The target was a DUF2203 domain-containing protein from Actinomycetota, or possibly one domain of it. The site lay across a helical surface and the strand and loop beside it, and the binder was a nanobody of 113 residues. Nothing was tested at the bench, so all structures and binding changes here are model predictions.

Target sequence: MPDRMFTPAEANSALSEVRPAAERLVGVRRRMRELEHTQGALVTAIGGNGGGYAASDLNAAQTELLGLADVAVACVGRLEEIGVVVKDLDTGLLDFPACRPGPDGELAEVELCWQVGEATVSQWHVPGEGFAGRKPIDWDE

Starting nanobody: DVQLQASGGGSVQAGGSLRLSCVASQNVLSISIAGWYRQVPGSQRERVALIFGGITNYAGSVEGRFTISRDNAKNSIYLQMNNLKPEDSAVYYCRAVRGGDYWGQGTQVTVSS

Structure prediction before any mutation:
């Protein structure tokens, strides 16, 4: 139902809510990747080399991964409620649906683009072009 | 390159059921946030259900009526849709996102009163 379209000013104003959720998502994903590496090592240890107390550590890693997955899904849900689209979980790349005026004043649908670590929403691209198609924002509204 | 193929749409009467399927060309669904979105013409796509590891998440409008599931051996996710209402009519898309954002082509669901 919400067909939110952002101006550049609205997207930058929304960063106060977007940034914490996106940073949490990226942090959760980083911890999940770390635990997935640990889980792989523990499976190898249980299977062959005798790494001590690996079975209880495997169970703890699995339990933590479930909690982190819940947070990641909630972060994605929150971002979508604000009206932004998550494009890359690991880097925190997001798109804000927007309209850009052409030379004759006709509006075209575009995506304002932001990634965790960037100070402001300063880039846009044609839908589907992603990060590689980024251009500096050249309109006020 | 990853391809997602959605199927299982069709026409049903209100109160009926449908089951959507989405199969991936590669093992991507087990490691991604995967799910179903729907779109009515003139609106943006809206989230219906997500699955990630052992966690599921639903839009409030479908909670209690729809169930998402995953079969890793078949590289597939499913959406069981029960007690369908006319407002559930839309094109349903499957999606997987992790280090890339992948979408299926969609399957039409039409619920008549």
């Amino acid at each position: 139902m919400p067909d939110r379209m952002f101006t550049p000013a609205e997207a930058n104003s929304a960063l106060s809510e977007v940034r914490p959720a996106a940073e949490r998502l990226v942090g959760v994903r980083r911890r999940m990747r770390e635990l997935e590496h640990t889980q792989g090592a523990l499976v190898t240890a249980i299977g062959g080399n005798g790494g001590g107390y690996a079975a209880s550590d495997l169970n703890a890693a699995q339990t933590e991964l479930l909690g982190l997955a819940d947070v990641a899904v909630a972060c994605v849900g929150r971002l979508e409620e604000i009206g932004v689209v998550v494009k890359d979980l690991d880097t925190g790349l997001l798109d804000f649906p927007a309209c850009r005026p052409g030379p004759d004043g006709e509006l075209a649908e575009v995506e304002l683009c932001w990634q965790v670590g960037e100070a402001t929403v300063s880039q846009w691209h044609v839908p589907g072009e992603g990060f590689a198609g980024r251009k500096p924002i050249d309109w006020d509204e | 390159d990853v391809q997602l193929q959605a199927s299982g749409g069709g026409s049903v009467q209100a109160g009926g059921s449908l089951r959507l399927s989405c199969v991936a060309s590669q093992n991507v669904l087990s490691i991604s946030i995967a799910g179903w979105y729907r779109q009515v013409p003139g609106s943006q796509r809206e989230r219906v259900a997500l699955i990630f590891g052992g966690i599921t998440n639903y839009a409030g409008s479908v909670e209690g009526r729809f169930t998402i599931s995953r079969d890793n051996a078949k590289n597939s996710i499913y959406l069981q849709m029960n007690n369908l209402k006319p407002e559930d009519s839309a094109v349903y898309y499957c999606r997987a996102v992790r280090g890339g954002d992948y979408w299926g082509q969609g399957t039409q669901v039409t619920v008549s009163s």

Residues are numbered sequentially along each chain, without an antibody numbering scheme. Each step made one substitution in the nanobody and was compared with the baseline, the best design up to that point.

The first step changed phenylalanine 52 to proline in CDR2. The ring had rested against the target's Arg29, Met32, Ala69, Ala72 and Val73. Computed binding went down sharply, and the variant had no reliable docked position. Proline probably could not cover so broad a patch, and its rigid backbone may also have distorted the loop.

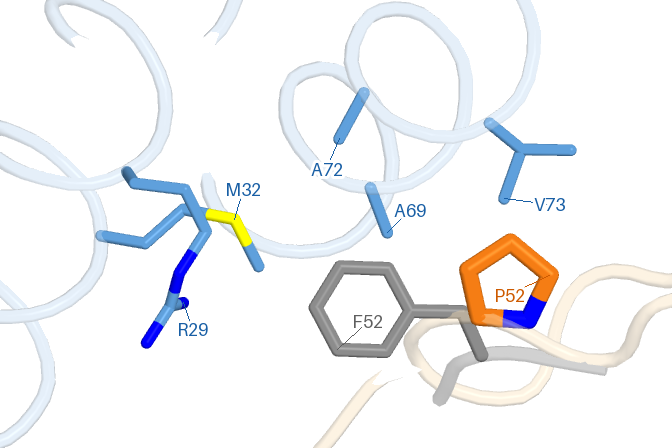
Phenylalanine 52 (old side chain, gray) to proline (new, orange), overlaid on the baseline pose, with target Arg29, Met32, Ala69, Ala72 and Val73 in blue. In every panel, a dashed line is a polar contact in that particular model; a bond that most other predictions lack is treated as absent in the text.

Next came leucine 50 to tyrosine, at a CDR2 position that only grazed the target's Val73. This variant was predicted to bind much worse and could not be placed with confidence. There may have been too little room beside the helix for a long, rigid aromatic side chain.

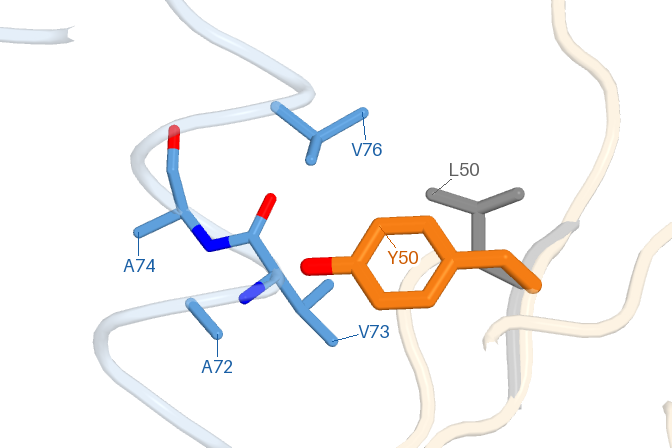
Leucine 50 to tyrosine, overlaid on the baseline pose, with target Ala72, Val73, Ala74 and Val76.

In CDR3, glycine 99 to lysine replaced a residue in faint contact with the target's Asp88. Computed binding fell steeply, with no dependable pose. Although a positive charge might seem suited to an acidic neighbor, the loop may have needed glycine's small size or backbone freedom.

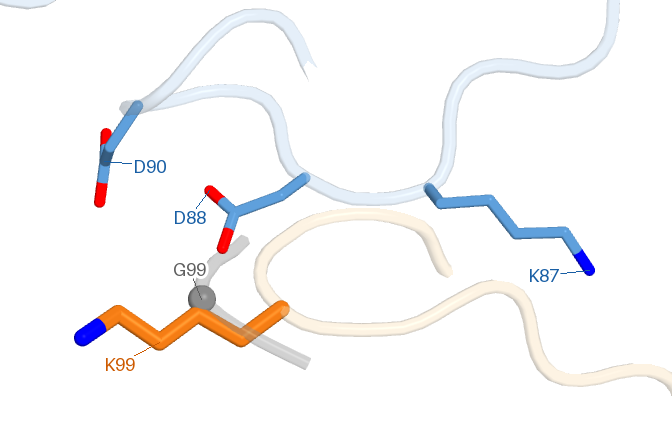
Glycine 99 to lysine, with target Lys87, Asp88 and Asp90.

Step four was arginine 95 to isoleucine. This CDR3 arginine had formed a salt bridge with the target's Glu80 and a hydrogen bond to the backbone of Val86. The result was predicted to bind far worse, and its placement was uncertain. Isoleucine's side chain can make neither interaction, so the substitution likely removed a link to both helix and strand.

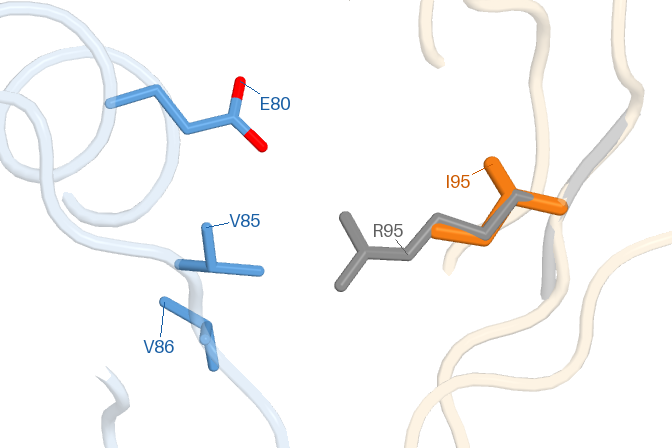
Arginine 95 to isoleucine, overlaid on the baseline pose, with target Glu80, Val85 and Val86.

Glycine 54 to leucine added a side chain where CDR2 just brushed the target's Leu66. Computed binding went down, and no trustworthy pose emerged. Two leucines can pack well together, but here the extra bulk or reduced flexibility may have disturbed the loop's turn.

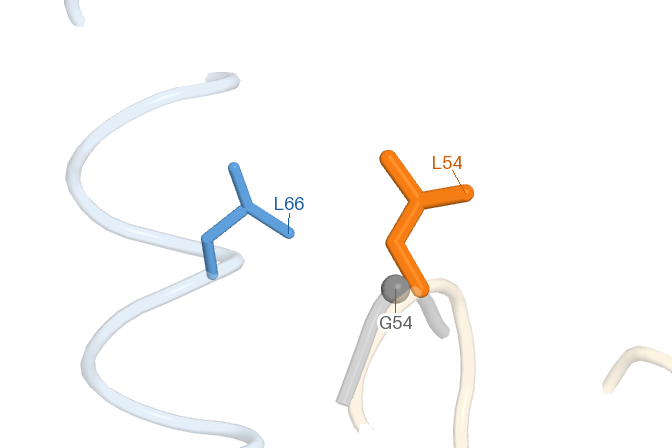
Glycine 54 to leucine, with target Leu66.

The sixth step, glycine 99 to leucine, returned to the CDR3 residue at the edge of the target's Asp88. The variant was predicted to bind much worse, without a settled position on the target. Since charged and nonpolar replacements fared alike, the likely problem was the loss of glycine itself.

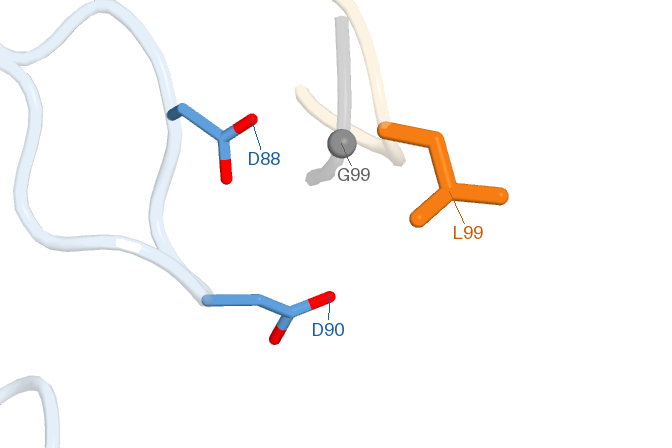
Glycine 99 to leucine, overlaid on the baseline pose, with target Asp88 and Asp90.

In CDR1, isoleucine 33 to methionine altered a side chain that lay against the target's Val76 and Leu89. Computed binding went up, and this design became the baseline. Met33 kept both contacts and also reached Ala72 and Val73, while the nanobody's Phe52 picked up a contact with Leu89. The longer, unbranched side chain probably filled the nonpolar space between the target's helix and loop more completely.

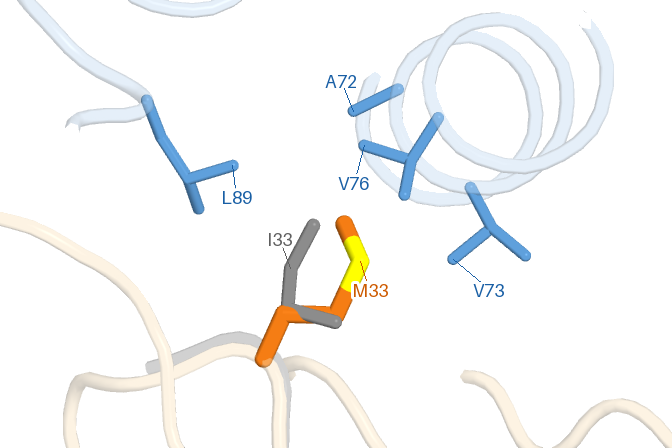
Isoleucine 33 to methionine, with target Ala72, Val73, Val76 and Leu89.

Arginine 98 to leucine followed in CDR3. The arginine had made a salt bridge with the target's Asp90 and a backbone-to-backbone hydrogen bond with Leu89, but it also sat near the positively charged Arg29. The variant was predicted to bind better and was carried forward, along with Met33. Leu98 preserved the backbone bond and packed against Leu89. A well-fitting nonpolar contact, together with relief from charge repulsion, apparently outweighed the lost salt bridge.

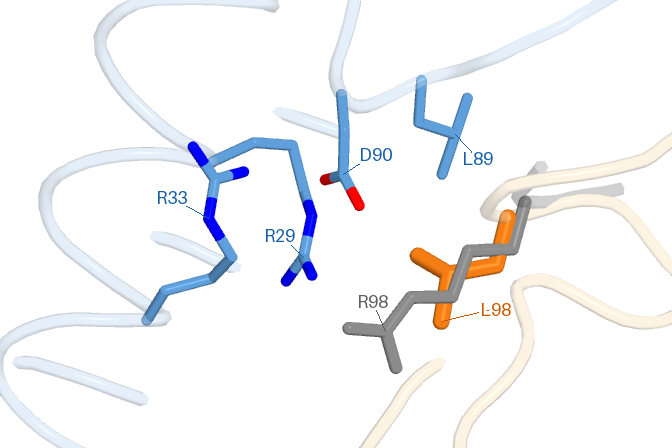
Arginine 98 to leucine, with target Arg29, Arg33, Leu89 and Asp90.

Step nine repeated glycine 99 to leucine on this baseline, where the glycine still made only a glancing contact with the target's Asp88. Computed binding again dropped sharply, and the pose could not be trusted. Changing the neighboring residue had evidently left the loop no more tolerant of leucine here.

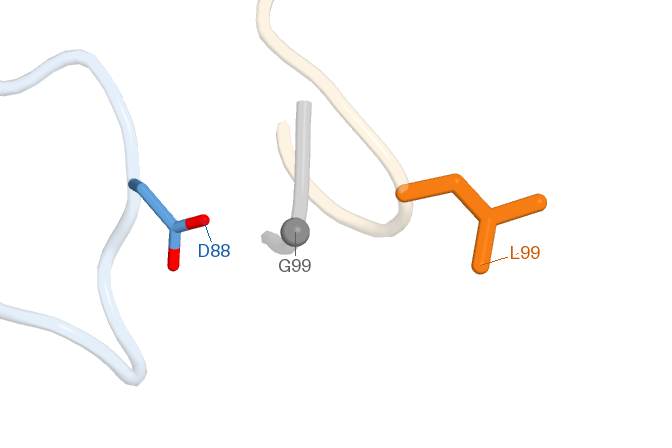
Glycine 99 to leucine, overlaid on the baseline pose, with target Asp88.

Leucine 98 to methionine replaced the residue that packed on the target's Leu89 and hydrogen-bonded to its backbone. This design was predicted to bind worse. Met98 retained both interactions and added packing against Arg29, so the contacts did not account for the decline. One possibility is that the more flexible methionine cost more to hold in place.

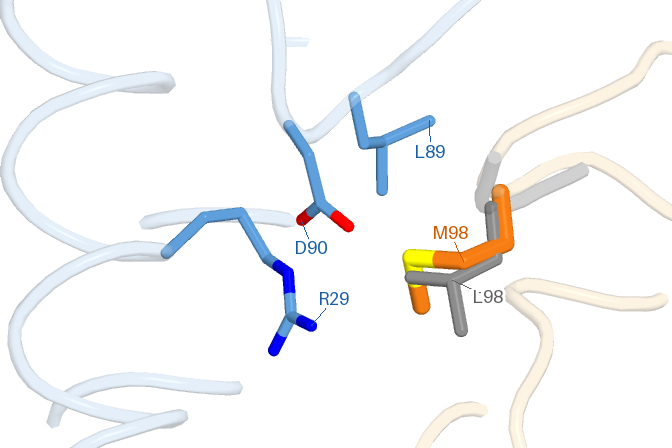
Leucine 98 to methionine, with target Arg29, Leu89 and Asp90.

Leucine 98 to isoleucine kept the size of that same partner of Leu89 but moved its branch point. Computed binding went down by a large margin. Ile98 lost the hold on Leu89 and only skimmed the target's Lys87 and Asp88, while the nanobody's Met33 came away from Ala72, Val73 and Val76. New contacts appeared from the nanobody's Arg47 to Val73, Ile55 to Leu65 and Asn57 to Asp70, the last a hydrogen bond. Branching next to the backbone may have reshaped CDR3 and shifted the whole binder.

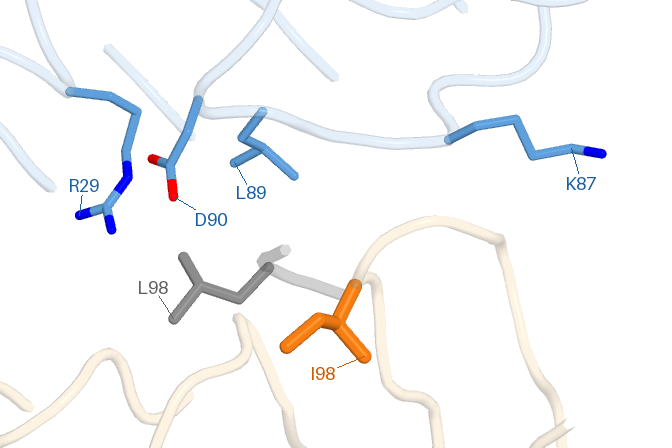
Leucine 98 to isoleucine, with target Arg29, Lys87, Leu89 and Asp90.

The twelfth step changed aspartate 101 to phenylalanine in CDR3. The aspartate had lain against the target's Lys87 and formed a salt bridge with it. The variant was predicted to bind far worse, and no convincing complex formed in the model. The ring probably left the lysine without its charge partner while adding awkward bulk.

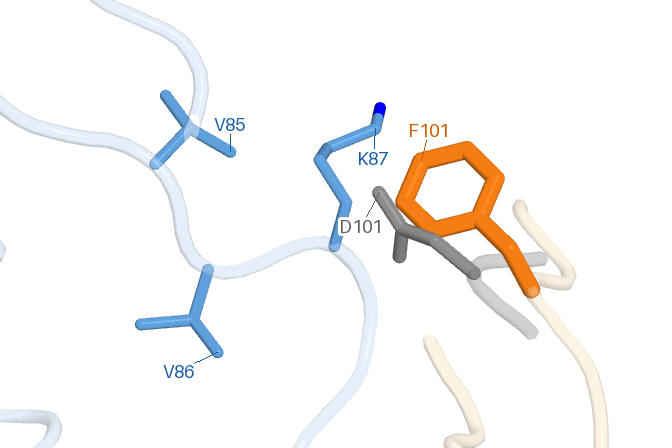
Aspartate 101 to phenylalanine, overlaid on the baseline pose, with target Val85, Val86 and Lys87.

Leucine 98 to asparagine put a polar group of similar shape at the position that packed and hydrogen-bonded with the target's Leu89. Computed binding went down. Asn98 made neither interaction and had only marginal contact with Arg29 and Asp90. Shape alone therefore seemed insufficient, and leucine's nonpolar surface likely mattered too.

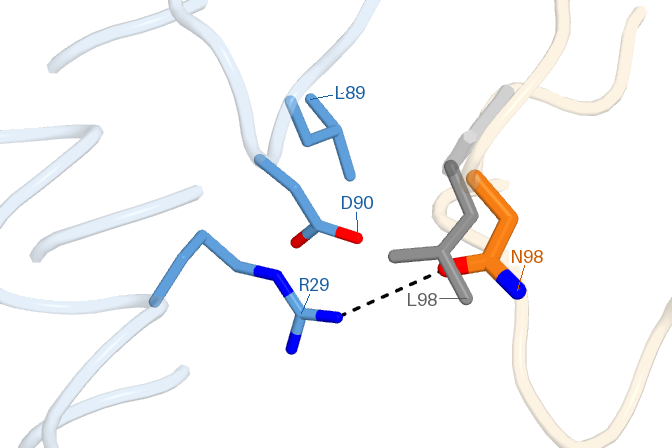
Leucine 98 to asparagine, with target Arg29, Leu89 and Asp90.

Back in CDR2, isoleucine 55 to glycine removed a side chain that by then packed against the target's Leu66, Ala69 and Asp70. The design was predicted to bind better, and Gly55 joined Met33 and Leu98 in the baseline. The glycine itself just grazed Asp70 and Val73. However, the nanobody's framework residue Arg47 now packed on Gly77 and Glu80 and formed a salt bridge with Glu81. Removing the bulk may have let the binder settle along the helix and engage its acidic end.

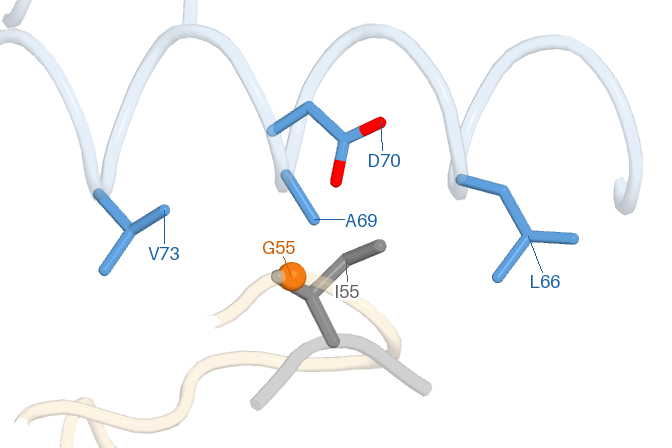
Isoleucine 55 to glycine, with target Leu66, Ala69, Asp70 and Val73.

Step fifteen, methionine 33 to isoleucine, restored the original CDR1 residue in place of one that touched the target's Ala72, Val73, Val76 and Leu89. Computed binding fell heavily. Ile33 reached only Val76 and Leu89. The nanobody's Phe52 also lost Leu89, and Leu98 lost a contact it had acquired with Arg29. This supported the idea that methionine both filled the space and helped seat the neighboring loops.

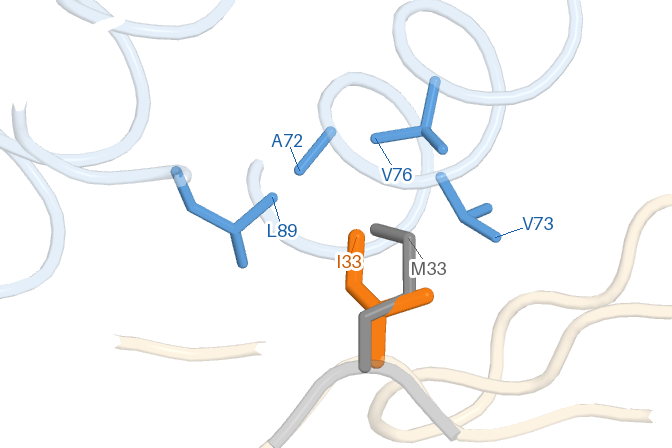
Methionine 33 to isoleucine, with target Ala72, Val73, Val76 and Leu89.

Valine 97 to leucine enlarged a CDR3 side chain resting on the target's Lys87 and Leu89. Computed binding stayed about level, and the baseline kept valine. Leu97 added Val86 to those contacts, and the backbone of the nanobody's Gly55 gained a hydrogen bond to Asp70. Meanwhile, Phe52 lost Leu89, and Leu98 lost both its Arg29 contact and its backbone bond with Leu89. The gains and losses seem to have canceled.

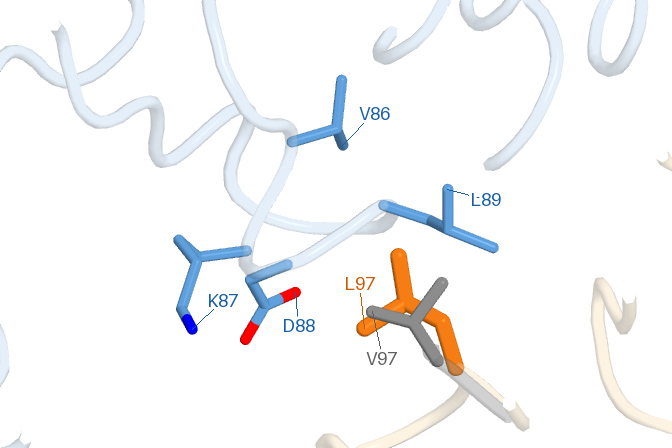
Valine 97 to leucine, with target Val86, Lys87, Asp88 and Leu89.

Aspartate 101 to tryptophan again replaced the nanobody's salt-bridge partner for the target's Lys87. The variant was predicted to bind much worse and lacked a credible pose. Aromatic rings can interact favorably with lysine, but neither ring tried here appeared able to stand in for the small, charged aspartate.

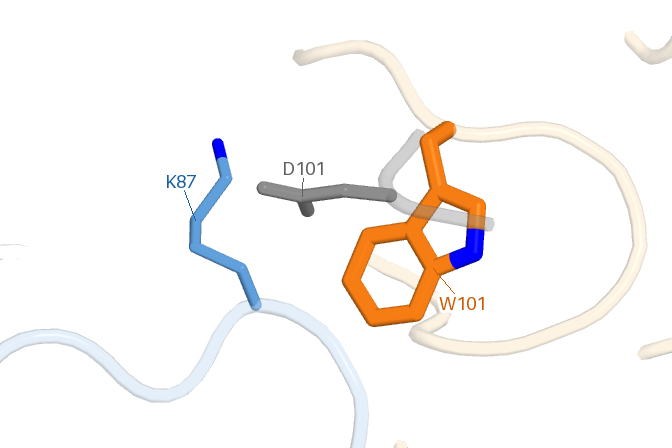
Aspartate 101 to tryptophan, overlaid on the baseline pose, with target Lys87.

Phenylalanine 52 to threonine shortened the CDR2 side chain that now spanned the target's Arg29, Met32, Ala69, Ala72 and Leu89. Computed binding went down steeply, leaving the binder's position unresolved. Threonine lacks proline's backbone restriction, so the similar outcome pointed to loss of the large nonpolar ring as the likely shared cause.

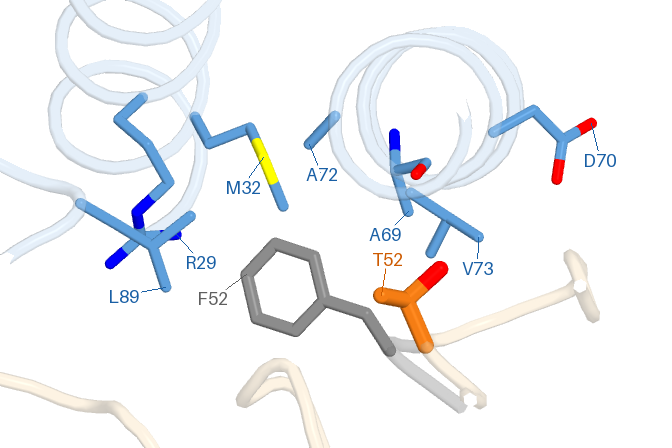
Phenylalanine 52 to threonine, overlaid on the baseline pose, with target Arg29, Met32, Ala69, Asp70, Ala72, Val73 and Leu89.

The best design overall was the one from step fourteen, combining isoleucine 33 to methionine, isoleucine 55 to glycine and arginine 98 to leucine. It was predicted to bind far better than the starting nanobody, and its interface was modeled with confidence.

Final nanobody: DVQLQASGGGSVQAGGSLRLSCVASQNVLSISMAGWYRQVPGSQRERVALIFGGGTNYAGSVEGRFTISRDNAKNSIYLQMNNLKPEDSAVYYCRAVLGGDYWGQGTQVTVSS

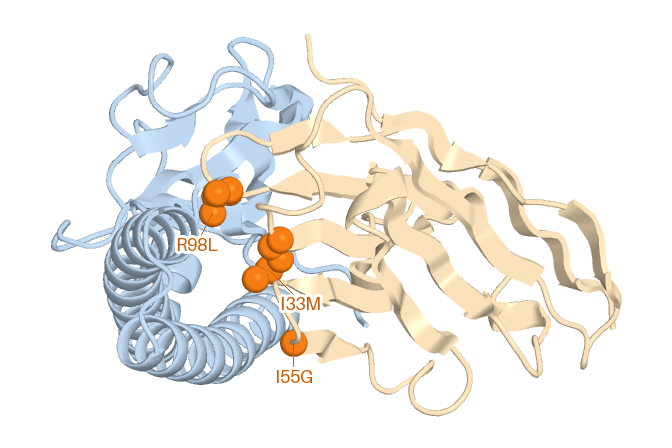
The whole final complex, with the target in pale blue, the nanobody in pale orange and the side chains that differ from the start as orange spheres.

Taken together, the predictions favored a binder that covered the target's nonpolar patch around Ala72, Val73, Val76 and Leu89 with closely fitting side chains. That meant a long, unbranched methionine at nanobody position 33, the broad phenylalanine ring at 52 and leucine at 98, whose backbone also bonded to Leu89. Leucine was preferred there over arginine, methionine, asparagine and especially isoleucine. Position 97 accepted valine or leucine about equally.

Around that patch, the models favored complementary charges: the nanobody's Arg95 against the target's Glu80, and Asp101 against Lys87. The framework contributed as well, with Arg47 pairing with Glu80 and Glu81, Tyr37 bonding to Glu80, and Ser43 and Gln44 bonding to Asp3, although none of these positions was varied. The predictions argued against trading Arg95 or Asp101 for nonpolar residues, putting tyrosine at 50, shrinking the side chain at 52, or adding bulk at 54 and 99. They favored glycine at both of those loop positions and at 55, where giving up direct contacts appeared to let the rest of the binder fit better.